Interviewer: The target is a DUF371 domain-containing protein from Methanomicrobiales.

Target sequence: MTITEVIHCHGHQYVLATHKTTFEVTTEPSLTLQGDCIIGVGADRAGPDLSSEFKRALATDGAVLITTLACDGISVVVRSRGGSGLDLSHQTDLVWRRSPFTCSRTIGVYADHVARTLPRDLIASLQNGAPLEVTLTVLSAVEAVSQSLPS

Starting minibinder: MTEEQIKKLRAKLRELFFEFMAENAGEPILAKLMNRVMARMNKYVAKNIPKKDQKEARRIVLFFVDSMFAEMAIRLDALRKKYGIPPSGFQ

Co-folded model of the target and the binder:
Amino acid sequence: MTITEVIHCHGHQYVLATHKTTFEVTTEPSLTLQGDCIIGVGADRAGPDLSSEFKRALATDGAVLITTLACDGISVVVRSRGGSGLDLSHQTDLVWRRSPFTCSRTIGVYADHVARTLPRDLIASLQNGAPLEVTLTVLSAVEAVSQSLPS
Amino acid sequence: MTEEQIKKLRAKLRELFFEFMAENAGEPILAKLMNRVMARMNKYVAKNIPKKDQKEARRIVLFFVDSMFAEMAIRLDALRKKYGIPPSGFQ
Repeated sequence: MTITEVIHCHGHQYVLATHKTTFEVTTEPSLTLQGDCIIGVGADRAGPDLSSEFKRALATDGAVLITTLACDGISVVVRSRGGSGLDLSHQTDLVWRRSPFTCSRTIGVYADHVARTLPRDLIASLQNGAPLEVTLTVLSAVEAVSQSLPS
Repeated sequence: MTEEQIKKLRAKLRELFFEFMAENAGEPILAKLMNRVMARMNKYVAKNIPKKDQKEARRIVLFFVDSMFAEMAIRLDALRKKYGIPPSGFQ
């Protein structure tokens, strides 16, 4: 079984997307240049706002999180893992990490994209403040294997 | 000691430090330490940064500490794999 959530946000003129190990989406309305992991602001939901079913599925060892970032007709798929250590409790921020580090902000670990690796045409659109649609799909370990996804 | 000898020593000390951490500090310990470090740095902000700037300063603290702990997690994961240490540290 797969479970899907959609978060709507938008870019910002100060999006740099140069962070080497993470990217972030936040409900905060703006950012400064110090937030070089942030690609989306003004998000309509944070972790606590996601359904209990989604959070339980993601917080399971072996779960896979597929994140589709869509902006101005540009679409990027990010593959990452869930895990039993995720609690999705941070009130404003969601962070995808290349590392296994898990805190209240973490929604995915071992991500195959971070801010620095995202396509620069996507980032350019975000720098113009364009809308960003973030589609989150959780796959069980069994479903991830059948879809040829890393486990 | 020569400059080269000092450089080699520092490199070795760094490796020994992360090896010890990989053996003794699991992911729950890192998250707990991150919270304690942030609490201490936010105390500094509350005391020393003008009120109008404190929201921004707390965001800077968050980004700084998050990056340091993410880097530590990467290094510990690599060291555990290199030395065959199980990923289960503490709860």

Designer: All structures and outcomes here are computed predictions, plausible but untested by experiment.

Interviewer: The first binder mutant is A31G/F63L/A73R. What do the original residues touch, and how does it fare?

Designer: Ala31 grazes the target's Phe101 and Thr102, Phe63 rests on its Gln34, Gly35, Cys37 and Ile38, and Ala73 meets its Pro100 and Phe101. The calculation strongly disfavors the mutant and finds no reliable binding mode. Arginine may be too bulky for alanine's place.

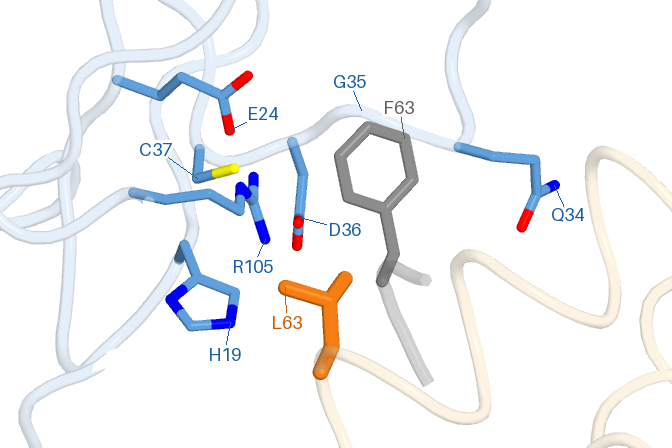
F63L overlaid on the parent's pose near target Gln34 and Cys37, with the old side chain gray, the new one orange and target residues blue. Only one of the repeated predictions is pictured each time, with dashes for its possible hydrogen bonds; only those that persist from model to model count as bonds in the text.

Interviewer: What about E27D/R59V/A70V?

Designer: Glu27 touches target Pro100, Arg59 forms salt bridges with target Glu24 and Asp93, and Ala70 brushes target Thr21, Arg97, Ser99 and Phe101. The modelled interface deteriorates sharply, leaving the binder's placement uncertain. Losing the salt bridges may contribute.

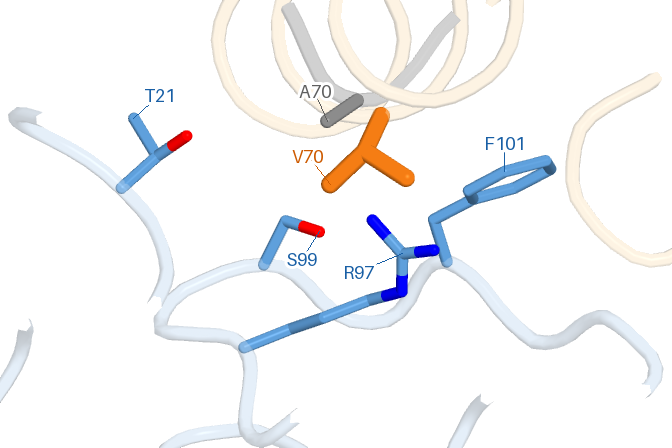
A70V overlaid on the parent's pose near target Thr21, Arg97 and Ser99.

Interviewer: And K55N/D66E/I74T?

Designer: On binder helix 3, Lys55 has no steady partner, Asp66 pairs with target Arg97 and Arg105, and Ile74 lies against target Thr21 and Ser99. This is heavily disfavored, with no dependable pose. Glutamate keeps the charge, so its extra length or the smaller threonine could be responsible.

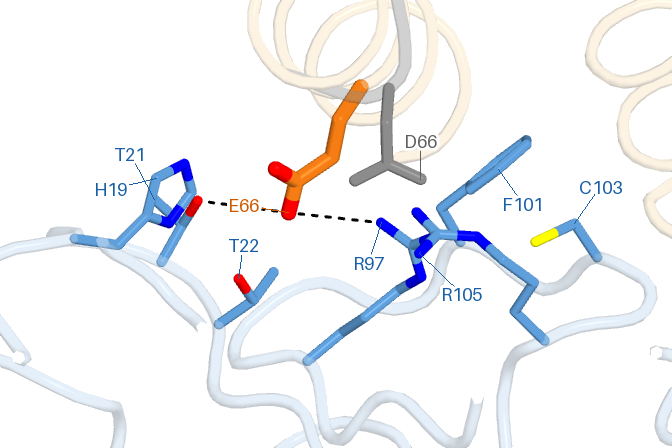
D66E beside target Arg97 and Arg105.

Interviewer: How does E56L/D66Y/A70M do?

Designer: Glu56 skims target Thr32, while Asp66 pairs with the two arginines and Ala70 makes its light contacts. The modelled interface deteriorates greatly, and no clear pose emerges. Tyrosine cannot form salt bridges, and two large side chains may crowd the site.

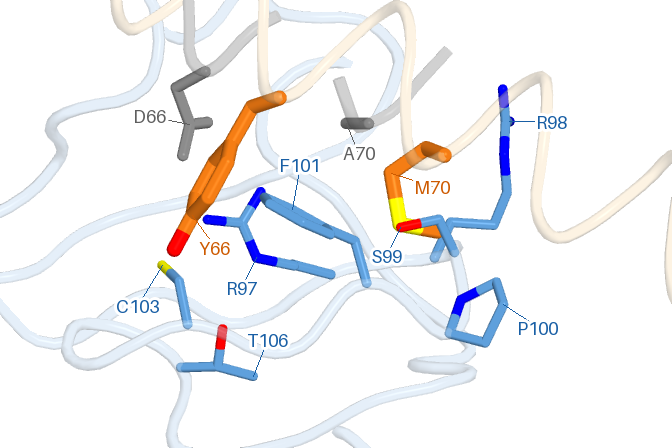
D66Y/A70M overlaid on the parent's pose near target Arg97 and Phe101.

Interviewer: What happens with M34L/A70D/I74L?

Designer: Met34, on binder helix 2, leans on target Phe101, while Ala70 and Ile74 face target Thr21 and Ser99. The calculation strongly favors this mutant, which becomes the parent sequence. Asp70 hydrogen-bonds to target Thr21 and Ser99 and forms a salt bridge with Arg97. Both leucines keep the earlier contacts, and Leu74 adds target Arg98. A carboxylate among hydroxyls and a positive charge plausibly explains the gain, though no edit is isolated.

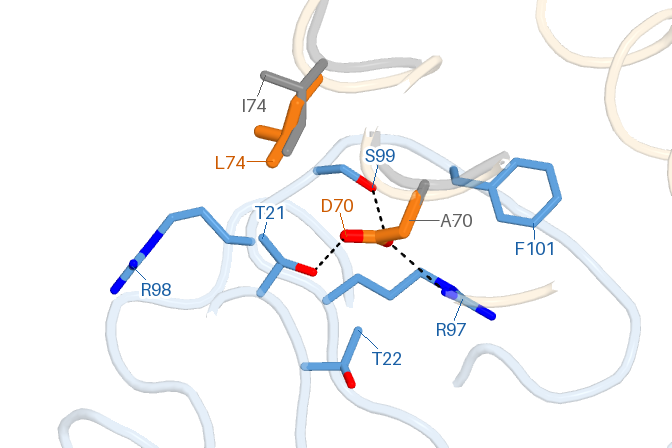
A70D/I74L beside target Thr21, Arg97, Arg98 and Ser99.

Interviewer: From that parent, what does R59E/F63P/D66G do?

Designer: Here Arg59 only grazes target Glu28, Ser30 and Ile38, Phe63 covers the target's Gln34 loop, and Asp66 holds both arginines. The modelled interface deteriorates severely, with no settled pose. Proline and glycine probably destabilize helix 3, and Asp66's charge is gone.

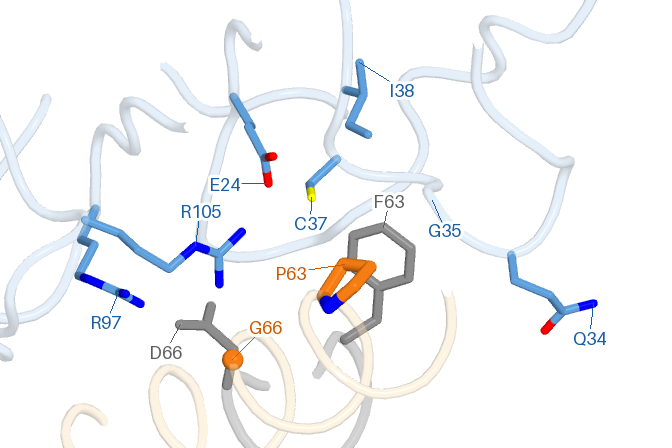
F63P/D66G overlaid on the parent's pose near target Gln34, Arg97 and Arg105.

Interviewer: And L30A/F69I/A73P?

Designer: Leu30, Phe69 and Ala73 all press against target Phe101. The mutant is strongly disfavored and cannot be placed reliably. It likely strips packing from that ring, and proline may distort the helix.

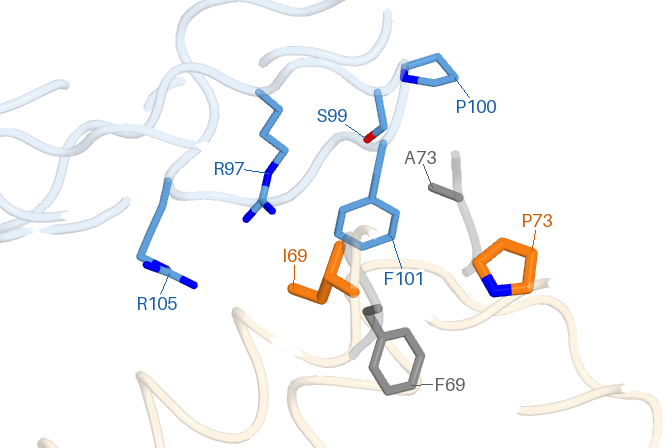
F69I/A73P beside target Pro100 and Phe101.

Interviewer: What about I60W/F63Y/D66A?

Designer: Ile60 and Phe63 sit on the target's Gln34 loop, and Asp66 bridges the arginines. Again the modelled interface deteriorates steeply, without a trustworthy pose. Lost charge pairing and added bulk are both possible causes.

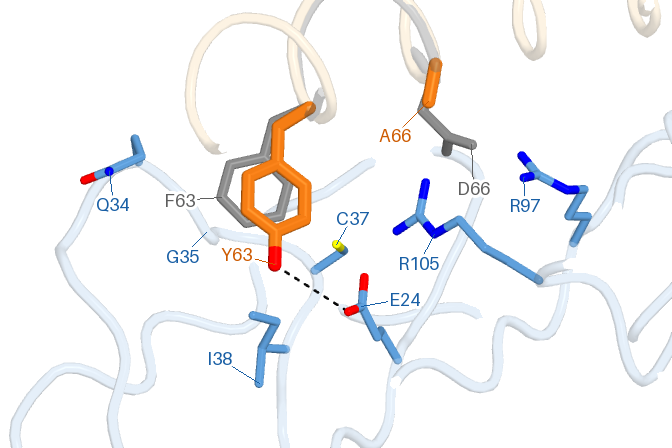
F63Y/D66A beside target Gln34, Arg97 and Arg105.

Interviewer: How does T2S/A31S/F63L fare?

Designer: Thr2 has no steady partner, Ala31 brushes target Phe101 and Thr102, and Phe63 covers the target's Gln34 loop. The modelled interface improves, making this the parent sequence. Leu63 touches the loop only lightly, and the serines add no contacts. Binder Asp70 gains packing against target Thr22, while Leu74 loses it against target Thr21. These changes don't clearly explain the gain, but they suggest F63L alone did not sink the first mutant.

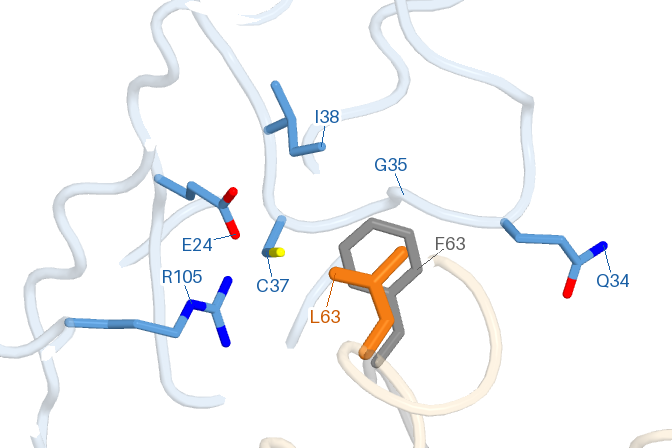
F63L beside target Gln34, Gly35 and Cys37.

Interviewer: And L30D/D77E/Y83F?

Designer: Leu30 rests on target Phe101, Asp77 meets target Pro100 and hydrogen-bonds to Tyr110, and Tyr83 makes no steady target contact. The calculation favors the mutant, so it becomes the parent sequence. Glu77 keeps the same partners, Asp30 only skims the ring, and binder Ser31 now meets target Cys103. Glutamate's greater liking for helices may help, but the cause is unclear.

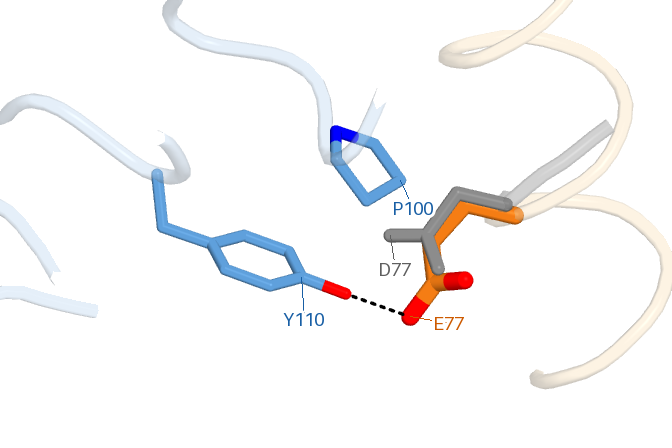
D77E beside target Pro100 and Tyr110.

Interviewer: What comes of R59M/L62Y/E71G?

Designer: In this parent Arg59 pairs with target Glu24 and Asp93, Leu62 lies on target Arg105, and Glu71 grazes target Thr21. The modelled interface deteriorates greatly. Tyr62 hydrogen-bonds to target Glu24, but Met59 loses both salt bridges and binder Asp66 loses its bridge to Arg105. One hydrogen bond probably cannot replace that network.

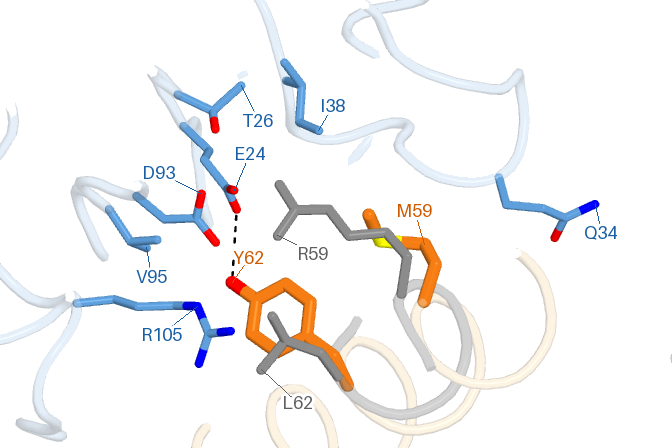
R59M/L62Y beside target Glu24, Asp93 and Arg105.

Interviewer: And I6D/R59K/D66W?

Designer: Ile6, on binder helix 1, touches target Gln34, while Arg59 and Asp66 make their salt bridges. This is heavily disfavored by the calculation, which finds no convincing pose. Bulky, uncharged tryptophan at 66 is the likeliest cause.

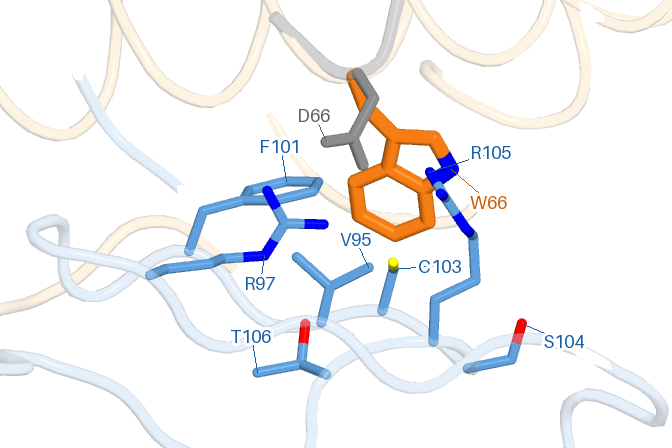
D66W overlaid on the parent's pose near target Arg97 and Arg105.

Interviewer: What about E56D/D66S/E77K?

Designer: Glu56 skims target Thr32, Asp66 holds the arginines, and Glu77 meets target Pro100 and Tyr110. The modelled interface deteriorates sharply, and the binder shifts. Asp56 hydrogen-bonds to target Thr32 and Ser66 to target Arg97, but Lys77 finds no steady partner. The new bonds apparently cannot make up for the lost acidic contacts.

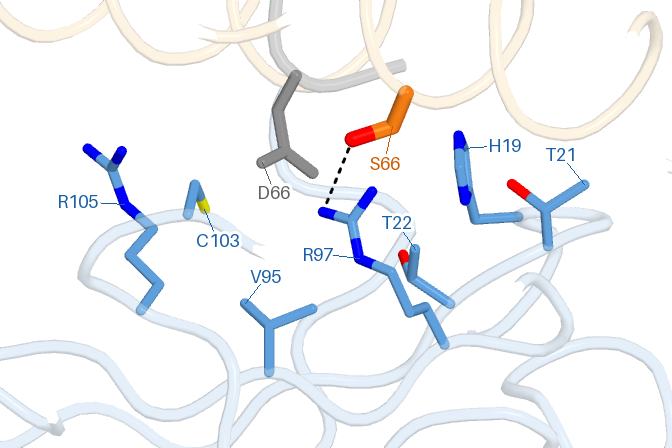
D66S beside target Arg97 and Arg105.

Interviewer: How about L34I/E56F/L74F?

Designer: Leu34 leans on target Phe101, Glu56 grazes target Thr32, and Leu74 lies against target Thr21, Arg98 and Ser99. The calculation strongly disfavors it. Ile34 keeps its partner and Phe56 settles on Thr32, but Phe74 loses Thr21, and binder Ser31, Ile60 and Asp70 each lose packing. The new shapes may keep the helices from seating closely.

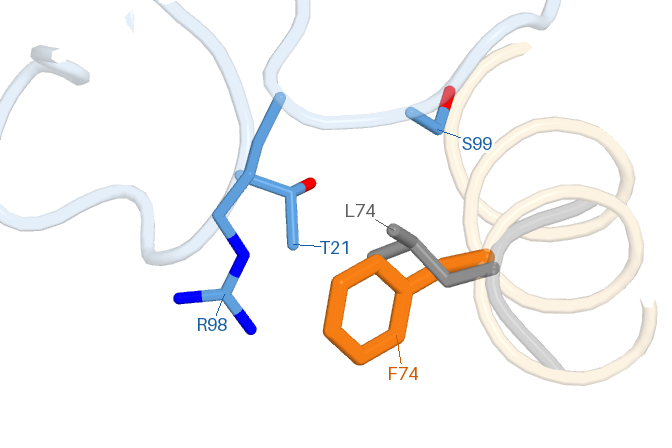
L74F beside target Thr21, Arg98 and Ser99.

Interviewer: And R10L/I60T/L74E?

Designer: Arg10 brushes target Gln34, Ile60 rests on it, and Leu74 has the partners just described. The modelled interface holds about level, and the parent sequence stays. Glu74 keeps the packing, adding a salt bridge to target Arg98 and a hydrogen bond to the Ser99 backbone. Reduced contact with Gln34 may offset those gains.

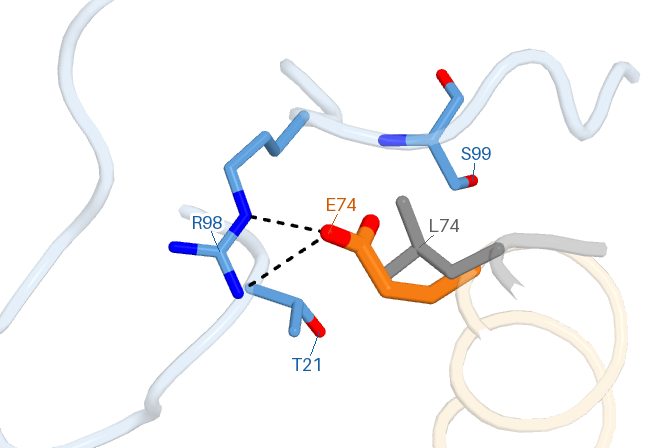
L74E beside target Thr21, Arg98 and Ser99.

Interviewer: What does I6N/R59K/L74H do?

Designer: Ile6 touches target Gln34, Arg59 bridges target Glu24 and Asp93, and Leu74 spans target Thr21, Arg98 and Ser99. The mutant is disfavored. Lys59 pairs with target Glu28 instead, His74 keeps only Arg98, and packing against Gln34 fades. Positive charge alone may not reproduce arginine's role, though the lost packing could matter as much.

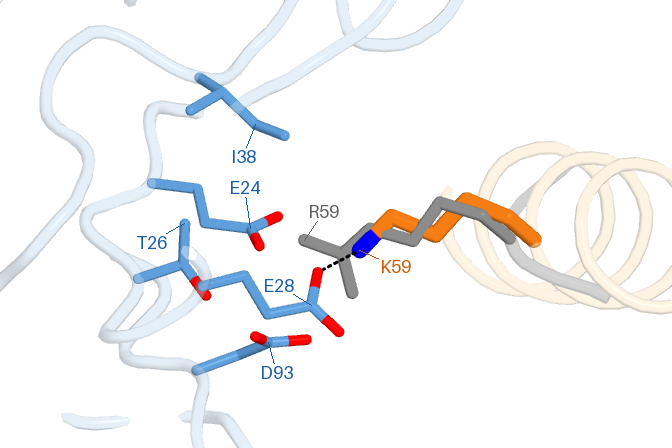
R59K beside target Glu24, Glu28 and Asp93.

Interviewer: And L62Y/D70N/E77M?

Designer: Leu62 lies on target Arg105, Asp70 bonds with target Thr21, Ser99 and Arg97, and Glu77 hydrogen-bonds to target Tyr110. The modelled interface deteriorates. Asn70 hydrogen-bonds to those same partners but lacks the salt bridge, and Met77 retains only packing. Tyr62 bonds to target Glu24 and Arg105, while binder Asp66 again loses Arg105, suggesting that tyrosine disturbs that pair.

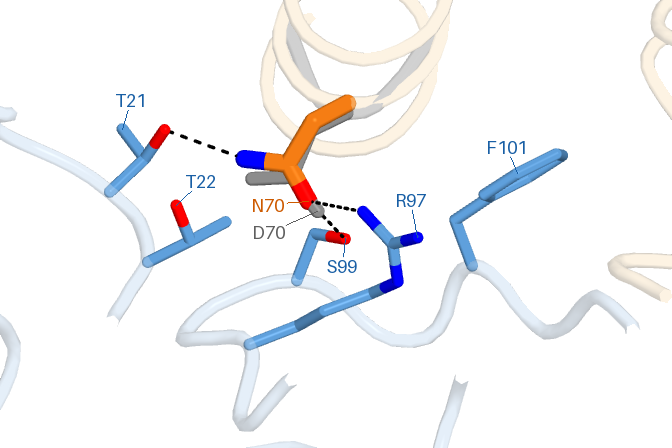
D70N beside target Thr21, Arg97 and Ser99.

Interviewer: What about L34V/D70S/E77D?

Designer: Leu34 rests on target Phe101, Asp70 makes its polar bonds, and Glu77 meets target Pro100 and Tyr110. This is strongly disfavored by the calculation. Val34 and Asp77 keep their partners, and Ser70 keeps the hydrogen bonds but loses target Arg97. The missing charge probably matters, along with packing lost at binder Ser31 and Ile60.

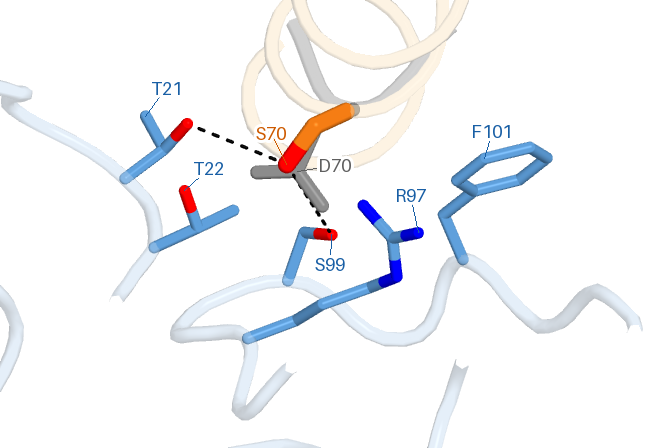
D70S beside target Thr21, Arg97 and Ser99.

Interviewer: Which design comes out best overall?

Designer: The one carrying M34L/A70D/I74L, T2S/A31S/F63L and L30D/D77E/Y83F. It is strongly favored over the start, and its interface is confidently predicted.

Final sequence: MSEEQIKKLRAKLRELFFEFMAENAGEPIDSKLLNRVMARMNKYVAKNIPKKDQKEARRIVLLFVDSMFDEMALRLEALRKKFGIPPSGFQ

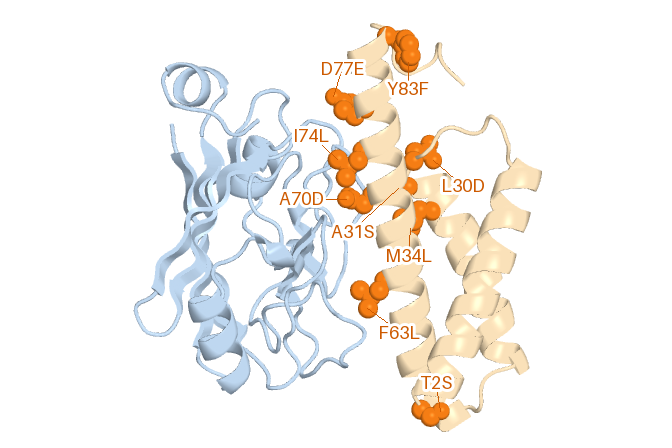
The final complex, with the target pale blue, the binder pale orange and side chains that differ from the start as orange spheres.

Interviewer: So what does this target want from a binder?

Designer: The predictions favor a helix that matches the target's charges: Asp66 facing target Arg97 and Arg105, Asp70 joining target Thr21, Ser99 and Arg97, and Arg59 reaching target Glu24 and Asp93. Binder Ser67 and Glu77 add hydrogen bonds to target His19 and Tyr110, respectively.

Around that polar core, they favor nonpolar packing: Leu34, Phe69 and a small Ala73 on target Phe101, Ile6 and Ile60 on target Gln34, and Leu62 on target Arg105. Leucine fits binder positions 63 and 74, and glutamate appears tolerable at 74.

Because the edits come in groups, each preference is an inference. Still, the predictions argue against replacing Asp66 or Arg59, neutralizing position 70, placing rings at 62 or 74, and putting proline or glycine into the contact stretch of helix 3.